The surface this binder covers on the bacterial small ribosomal subunit protein uS11 takes in a strand of the target's sheet, the helix beside it and the neighbouring loops. The binder is an 80-residue minibinder.

Target sequence: MAKKQKKQKRTVTKGIVHILSTFNNTIVTVTDEQGNTLVWESGGTVGFKGTRKSTPYAAQLAAQKAMKRAIQEYGLQEVEVRIKGAGAGRESALRAVFASGVKVNVIRDITPIPHNGCRPPAKRRV

Starting binder: SPKIYKVEINAEPLMLFFRAFYDYLLDIQGISREDFRNARYERKGDKNHVIFNVRGDRYIIILPARYEREARRILRILRQ

In silico complex, binder last:
């Protein structure tokens, strides 16, 4: 089956890596600077099911695959990383982005924080 | 021209997140521990800033006001 040549694949040298790390899954999405999705991967797309999708290893593989695709298909060179959520895979996904060879200019943890400035209860429990 | 690198850390576990970035600077960017010793702390508005310069580039680690203790801990680690 012949693959259709698609000339509309464009070069995107600067982009944004979005890491959503929940208790159920880790999803790594690479976008251009306007937020248009280029590629994405998840614990599910790399072959894990159930709670295994949120493990550090699943997150590592998802980030590795997403970054490899973005570099190969779009020529990605530089990124901002945005991380949301406190799932088990957030550090592992971040480390995989670092290891991919792209230049990381900005890292933002965009997990919501309380407006009143109090420390999260889990930090100070008993 | 000099570049500014920003690392904003908003949620727990903050120190694991910082550690990933710290390891990246040491292991992948090849920055030496001596280069971090110029680190300083500034409170700017409702944010804690830990600032250091390496080879003319500026690095800024930014934490919400409630994480002042963690910002000062990061400063101590960088100055070791």
């Amino acid at each position: 089956m012949a693959k259709k040549q698609k000339k509309q694949k464009r070069t995107v040298t600067k982009g944004i890596v979005h890491i959503l790390s929940t208790f159920n899954n880790t999803i790594v999405t690479v976008t251009d600077e306007q937020g248009n999705t280029l590629v994405w991967e998840s614990g599910g797309t790399v072959g894990f099911k159930g709670t295994r999708k949120s493990t550090p290893y699943a997150a590592q593989l998802a980030a590795q695959k997403a970054m490899k695709r973005a570099i190969q298909e779009y020529g990605l060179q530089e990124v901002e990383v945005r991380i949301k959520g406190a799932g088990a895979g957030r550090e592992s996904a971040l480390r995989a982005v670092f290891a991919s060879g792209v230049k990381v200019n900005v890292i933002r943890d965009i997990t919501p924080i309380p407006h009143n400035g109090c420390r999260p209860p889990a930090k100070r429990r008993v | 021209s000099p570049k500014i690198y920003k690392v904003e850390i908003n949620a727990e576990p903050l120190m694991l997140f910082f550690r990933a970035f710290y390891d990246y600077l040491l292991d992948i960017q090849g920055i030496s521990r001596e280069d971090f010793r110029n680190a300083r702390y500034e409170r700017k508005g409702d944010k804690n800033h830990v600032i250091f310069n390496v080879r003319g580039d500026r690095y800024i680690i930014i934490l919400p006001a409630r994480y002042e203790r963690e910002a000062r801990r990061i400063l101590r680690i960088l100055r070791q």

All structures and binding changes here are computed predictions, with nothing measured in the lab. Each design makes one mutation in the parent sequence, meaning the best binder up to that point.

## L16P

What does L16P do to binding? It brings a predicted improvement, and this design becomes the parent sequence. Position 16 lies in the binder's first helix, where leucine and proline alike only graze the target's Glu91, so the contacts don't explain the gain.

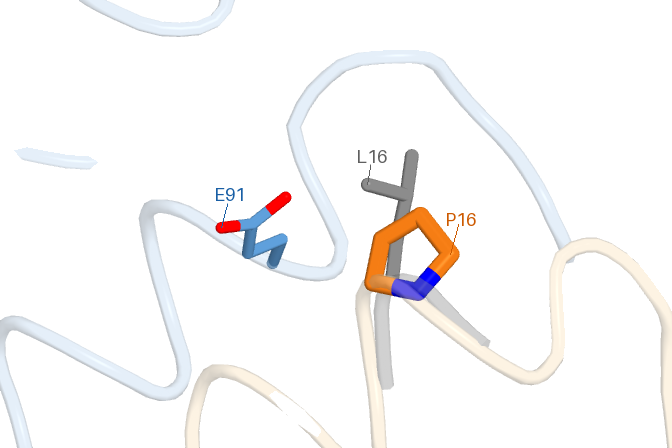
L16P near Glu91, with the old side chain in gray, the new one in orange and target residues in blue. Only one of the repeated predictions is pictured each time, with dashes for its possible hydrogen bonds; some don't hold up in repeat predictions, and the text doesn't count them.

## P16N

Does P16N damage binding? It does; predicted binding suffers, so Pro16 stays. Asparagine makes the same glancing contact with the target's Glu91. Since proline outranks both leucine and asparagine, its rigid ring may suit the backbone near the start of this helix.

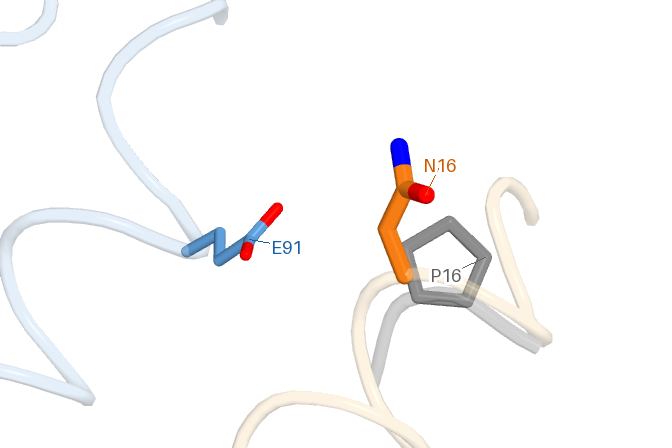
P16N beside the target's Glu91.

## A11V

Is A11V harmful or helpful? Neither, in the prediction, and the parent sequence keeps alanine. Either loop residue rests against the target's Thr111 and hydrogen bonds to its Arg90 and Asp109. Those bonds use the binder's backbone, which may be why a slightly larger side chain matters little.

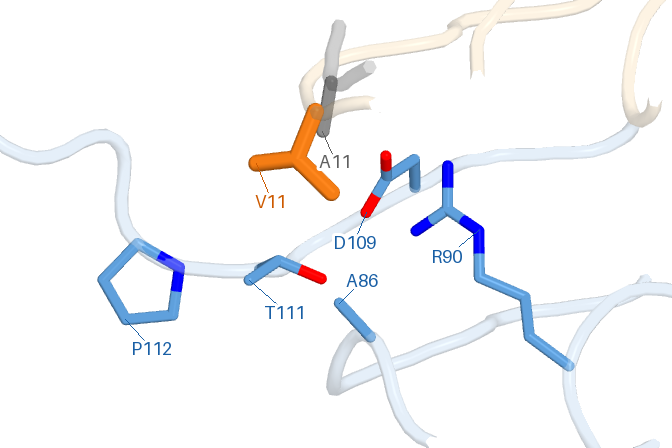
A11V with the target's Arg90, Asp109 and Thr111.

## I28V

Which binds more strongly, I28V or the parent sequence? The parent is predicted to. Ile28, in the binder's first helix, leans on the target's Phe98. Valine is one carbon smaller and hardly reaches the ring, so the likely cost is lost hydrophobic contact.

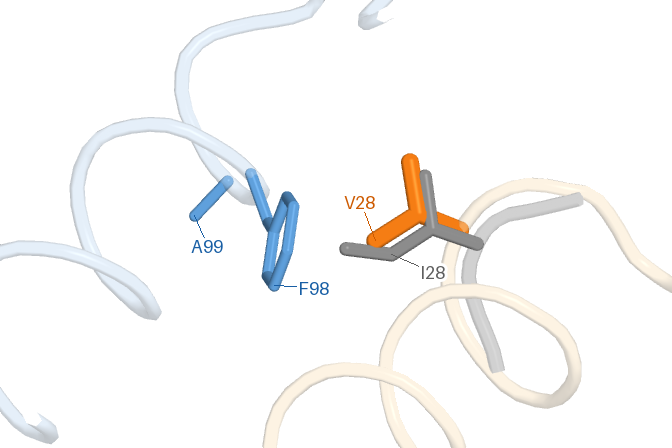
I28V next to the target's Phe98 and Ala99.

## E12I

Is there any binding penalty from E12I? None is predicted, and no bonus either, so Glu12 stays. Both side chains merely brush the target's Ala86 from a binder loop, which suggests there is little here for a hydrophobic residue to bury.

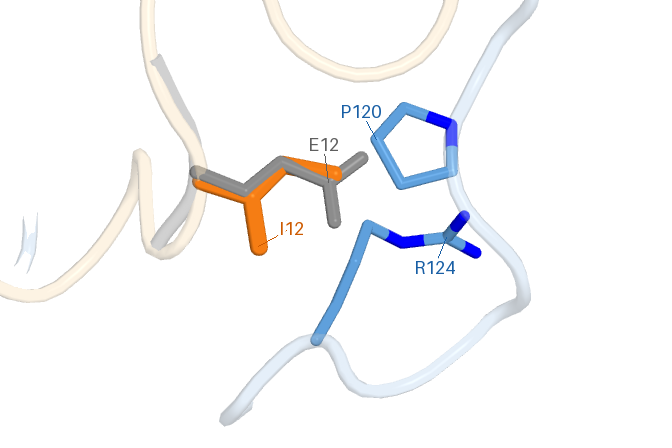
E12I with the target's Pro120 and Arg124.

## A11R

Does A11R favour binding or disfavour it? It disfavours it, as modelled. Arginine keeps the contact with the target's Thr111 but puts a positive charge near its Arg90. The backbone hydrogen bonds from position 11 disappear, as does the one from binder Asn10 to target Asp109. A new salt bridge between binder Lys3 and target Glu78 doesn't compensate. Valine is tolerated here, so arginine's charge or length is the probable trouble.

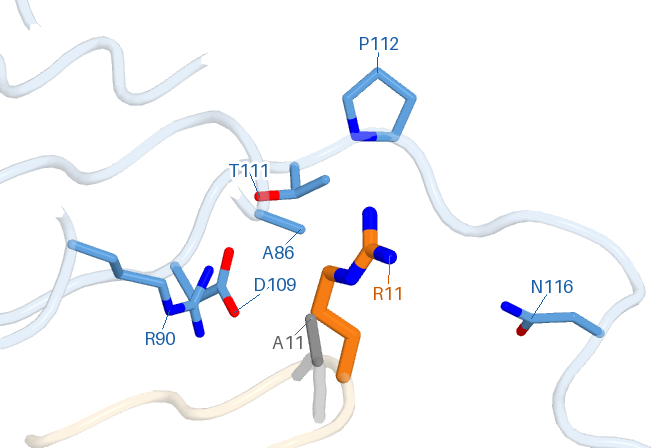
A11R among the target's Arg90, Asp109 and Thr111.

## A20Q

How does binding fare with A20Q? It falls sharply in the prediction. Ala20, in the binder's first helix, sits against the target's Arg95. The glutamine design cannot be placed reliably on the target, leaving no new contacts to inspect. A longer, polar side chain may simply not fit.

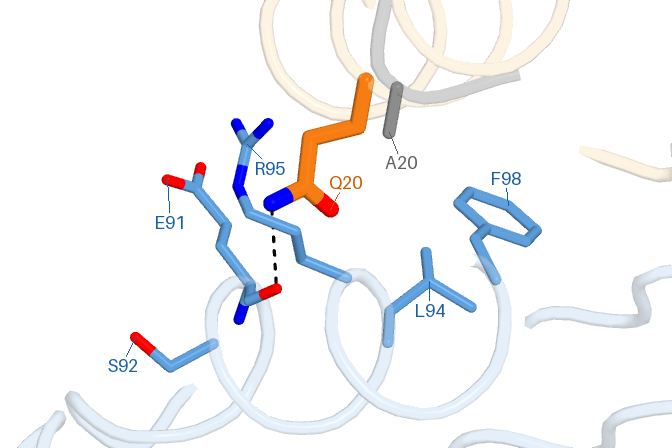
A20Q with the target's Glu91, Leu94, Arg95 and Phe98.

## I9K

Does I9K hurt binding? It does; predicted binding suffers badly, and no trustworthy complex emerges. Ile9, on the binder's first strand, has only faint contact with the target's Arg90 and Asp109, too little to explain such a loss. Isoleucine might support the binder's own fold, or lysine might be repelled by Arg90.

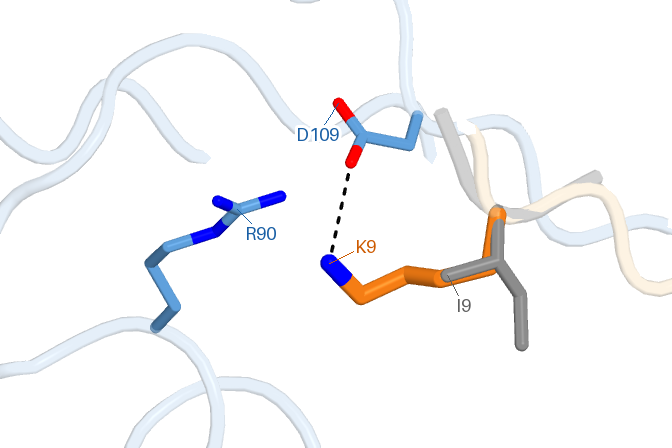
I9K near the target's Arg90 and Asp109.

## D23S

Does D23S help or harm? It harms predicted binding. Asp23, in the binder's first helix, forms a salt bridge with the target's Arg95, whereas the short, neutral serine scarcely meets it. Binder Phe21 gains contact with target Phe98, but that apparently cannot replace the charge pair.

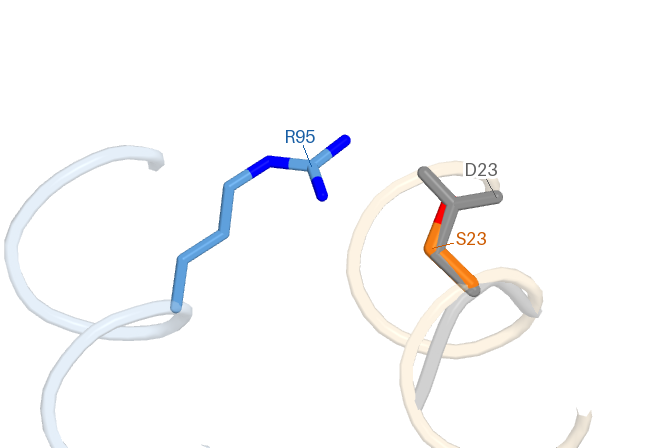
D23S beside the target's Arg95.

## P13Q

Set against the parent sequence, is P13Q the stronger or the weaker binder? The weaker, by prediction. Both loop residues just skim the target's Arg90, but with glutamine, binder Ala11 loses its backbone hydrogen bond to that arginine. Proline may hold the loop in shape for this bond. New contacts from binder Lys3 and Tyr5 to target Glu78 and Val104, respectively, don't rescue the design.

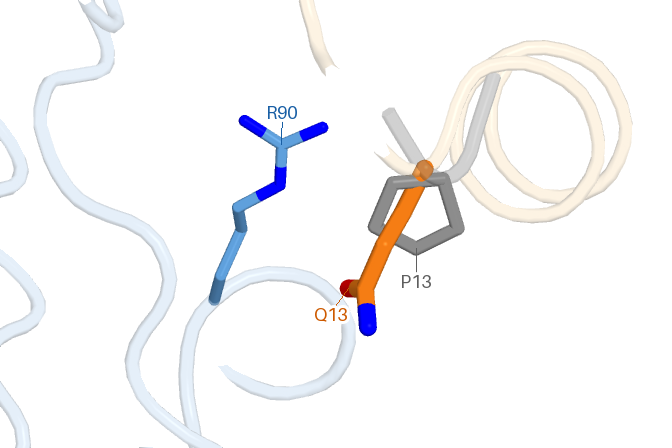
P13Q near the target's Arg90.

## E8K

Does E8K carry a binding penalty? Yes, a penalty is predicted. Glu8, on the binder's first strand, pairs backbone to backbone with the target's Ile107 and Asp109 and forms a salt bridge with its Arg108. Lysine preserves the strand pairing but sets positive against positive, pointing to charge reversal as the cause.

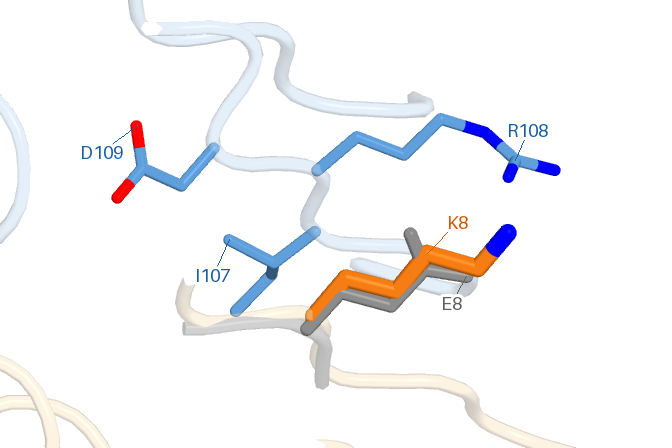
E8K alongside the target's Ile107, Arg108 and Asp109.

## N10S

Does N10S work for binding or against it? Against it, the prediction says. Asn10, in the loop after the binder's first strand, hydrogen bonds with the target's Asp109 and nestles against both Asp109 and Ile113. Serine keeps the hydrogen bonding and even adds to it, but loses the close packing, which seems to be worth more.

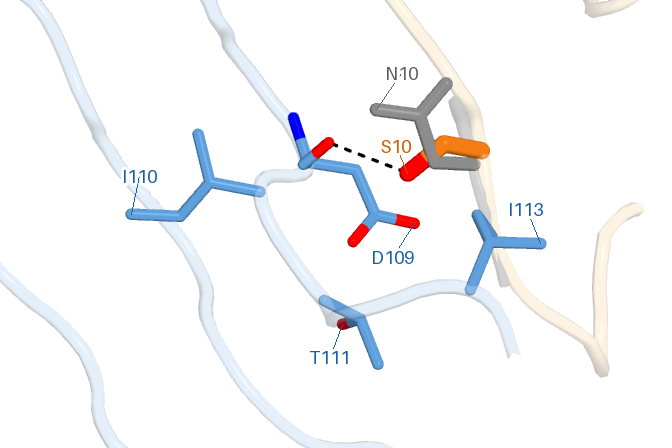
N10S with the target's Asp109, Thr111 and Ile113.

## F17D

What is the outcome of F17D? A reduction in predicted binding. Phe17 reaches from the binder's first helix to the target's Ile83, Arg90, Leu94 and Ile107, a largely hydrophobic patch. Aspartate trades that packing for a salt bridge to Arg90 and lands near the target's like-charged Asp109, while binder Ala11 loses its hydrogen bond to Arg90. The charge pair looks a poor substitute for a buried ring.

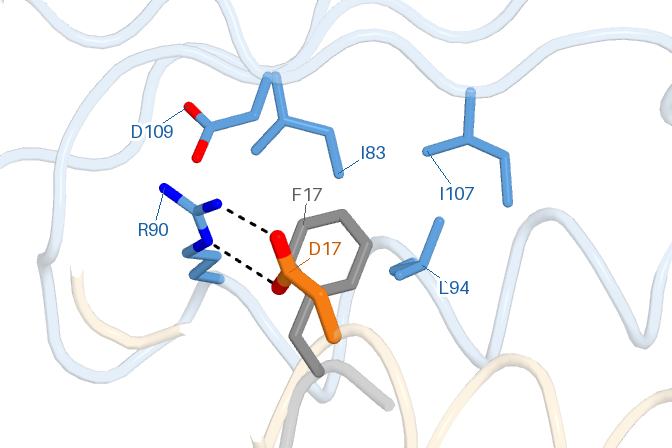
F17D among the target's Ile83, Arg90, Leu94, Ile107 and Asp109.

## A20L

Does A20L impair binding? It does; computed binding drops. Where alanine contacts the target's Arg95, leucine also reaches Glu91 and Leu94, and binder Lys3 pairs with target Glu78. Yet the salt bridge from binder Asp23 to Arg95 is lost. Together with A20Q, this suggests that position 20 needs to be small for its neighbours to settle into place.

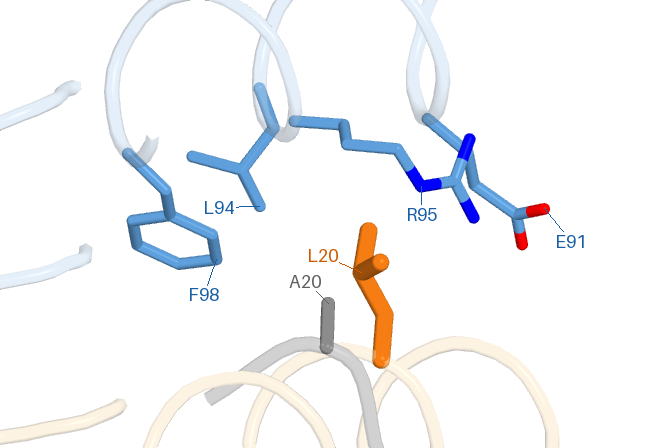
A20L with the target's Glu91, Leu94 and Arg95.

## V7L

Is V7L harmful or helpful? Helpful, according to the prediction, and Leu7 joins Pro16 in the parent sequence. From the binder's first strand, both valine and leucine lie against the target's Ile107. No new partner explains the gain, though the longer leucine may fill the space more snugly.

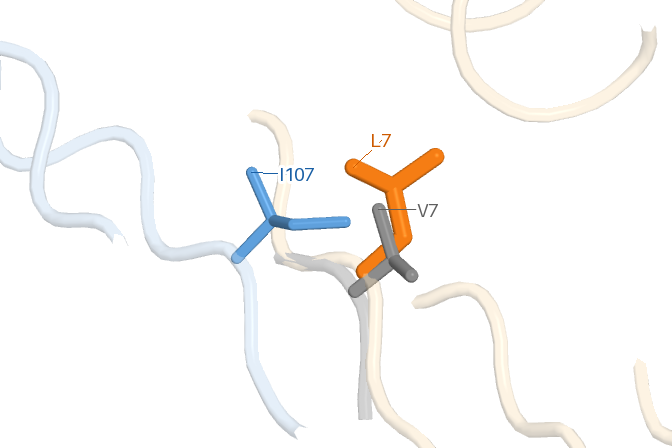
V7L beside the target's Ile107.

## R19S

Which holds the target more tightly, R19S or the parent sequence? The parent, as modelled. Arg19, in the binder's first helix, has only marginal contact with the target's Arg95, while serine hydrogen bonds to it. That looks like a gain, so the contacts don't account for the result. Serine's lower preference for helices is one possibility.

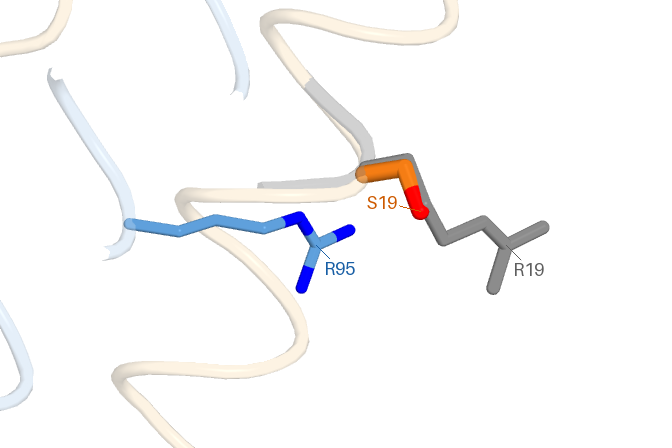
R19S near the target's Arg95.

## Y24Q

Is there any cost to Y24Q? Yes, a large one in predicted binding. Tyr24, in the binder's first helix, covers the target's Phe98 and Val104. With glutamine, the binder's position on the target becomes uncertain. A flexible, polar amide probably cannot stand in for a broad ring on this hydrophobic surface.

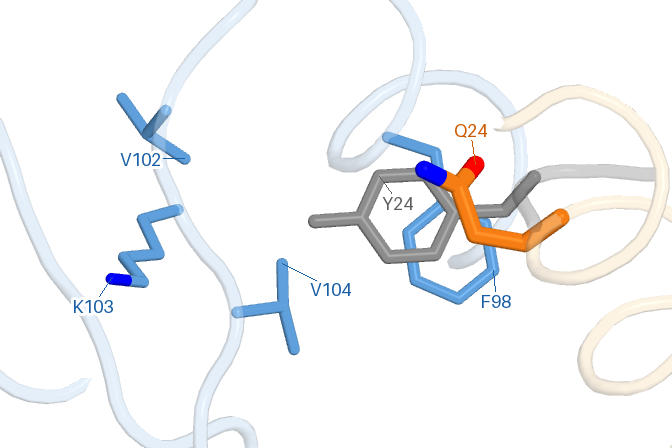
Y24Q with the target's Phe98, Val102, Lys103 and Val104.

## Y24L

Does Y24L favour binding or disfavour it? It strongly disfavours it in the prediction. Leucine still touches the target's Phe98, but gives up Val104 for Leu94 and Arg95. Other contacts shift too: binder Ala20 moves from target Arg95 to Glu91, binder Asp27 pairs with Arg95, and binder Ala11 loses its bond to target Arg90. With glutamine and leucine both faring badly, the site seems to need tyrosine's shape and reach, beyond mere hydrophobicity.

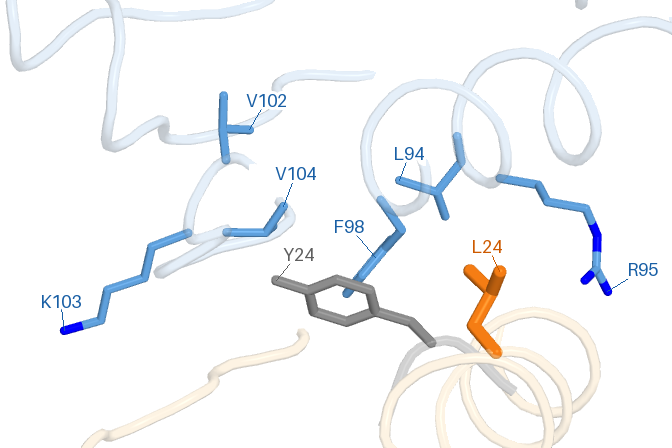
Y24L among the target's Leu94, Arg95, Phe98 and Val104.

## F21Y

What happens to binding with F21Y? It is predicted to improve greatly, and the mutation is kept. Phe21, in the binder's first helix, contacts the target's Ile107. Tyrosine holds that contact and also meets Phe98, spanning the target's strand and helix. This may seat the binder better, though no hydrogen bond from the added hydroxyl to the target appears to explain the size of the gain.

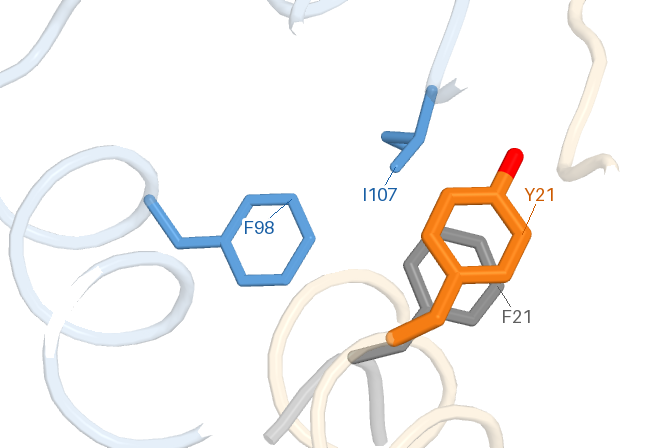
F21Y with the target's Phe98 and Ile107.

## What uS11 wants from a binder

The best design overall is V7L/L16P/F21Y. It is predicted to bind far better than the starting binder, and its interface is modelled with confidence.

Final binder: SPKIYKLEINAEPLMPFFRAYYDYLLDIQGISREDFRNARYERKGDKNHVIFNVRGDRYIIILPARYEREARRILRILRQ

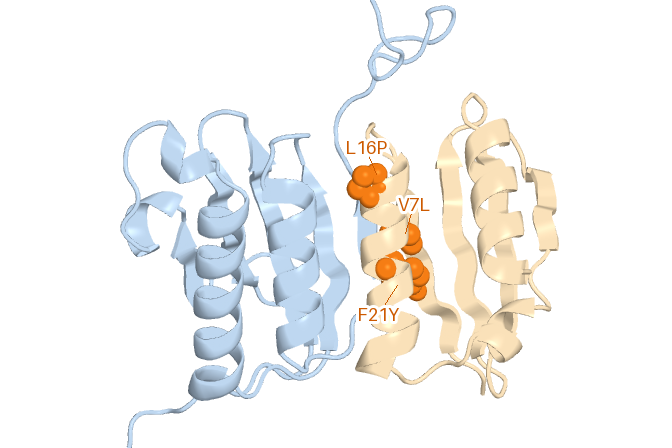
The whole final complex, with the target in pale blue, the binder in pale orange and the V7L/L16P/F21Y side chains as orange spheres.

The predictions favour a binder strand paired with the target's backbone at Asn105, Ile107 and Asp109, and a binder helix covering the hydrophobic surface next to it. On the strand, they prefer Leu7 against target Ile107 and an acidic Glu8 facing target Arg108. On the helix, they prefer aromatic rings at 17, 21 and 24, with Tyr21, Tyr24 and Ile28 gathered around target Phe98, and a small Ala20 and acidic Asp23 at target Arg95. In the connecting loop, Asn10 supplies packing and hydrogen bonds, while position 11 accepts alanine or valine. The binder's Ile9, Pro13, Pro16 and Arg19 are also favoured despite little direct contact, perhaps for their effect on its shape.

The predictions argue against positive charges beside the target's Arg90 or Arg108, bulk at binder position 20, shorter side chains at 10 and 28, and giving up the rings at 17 and 24. A new hydrogen bond or salt bridge does not pay in these designs when it costs packing that is already there.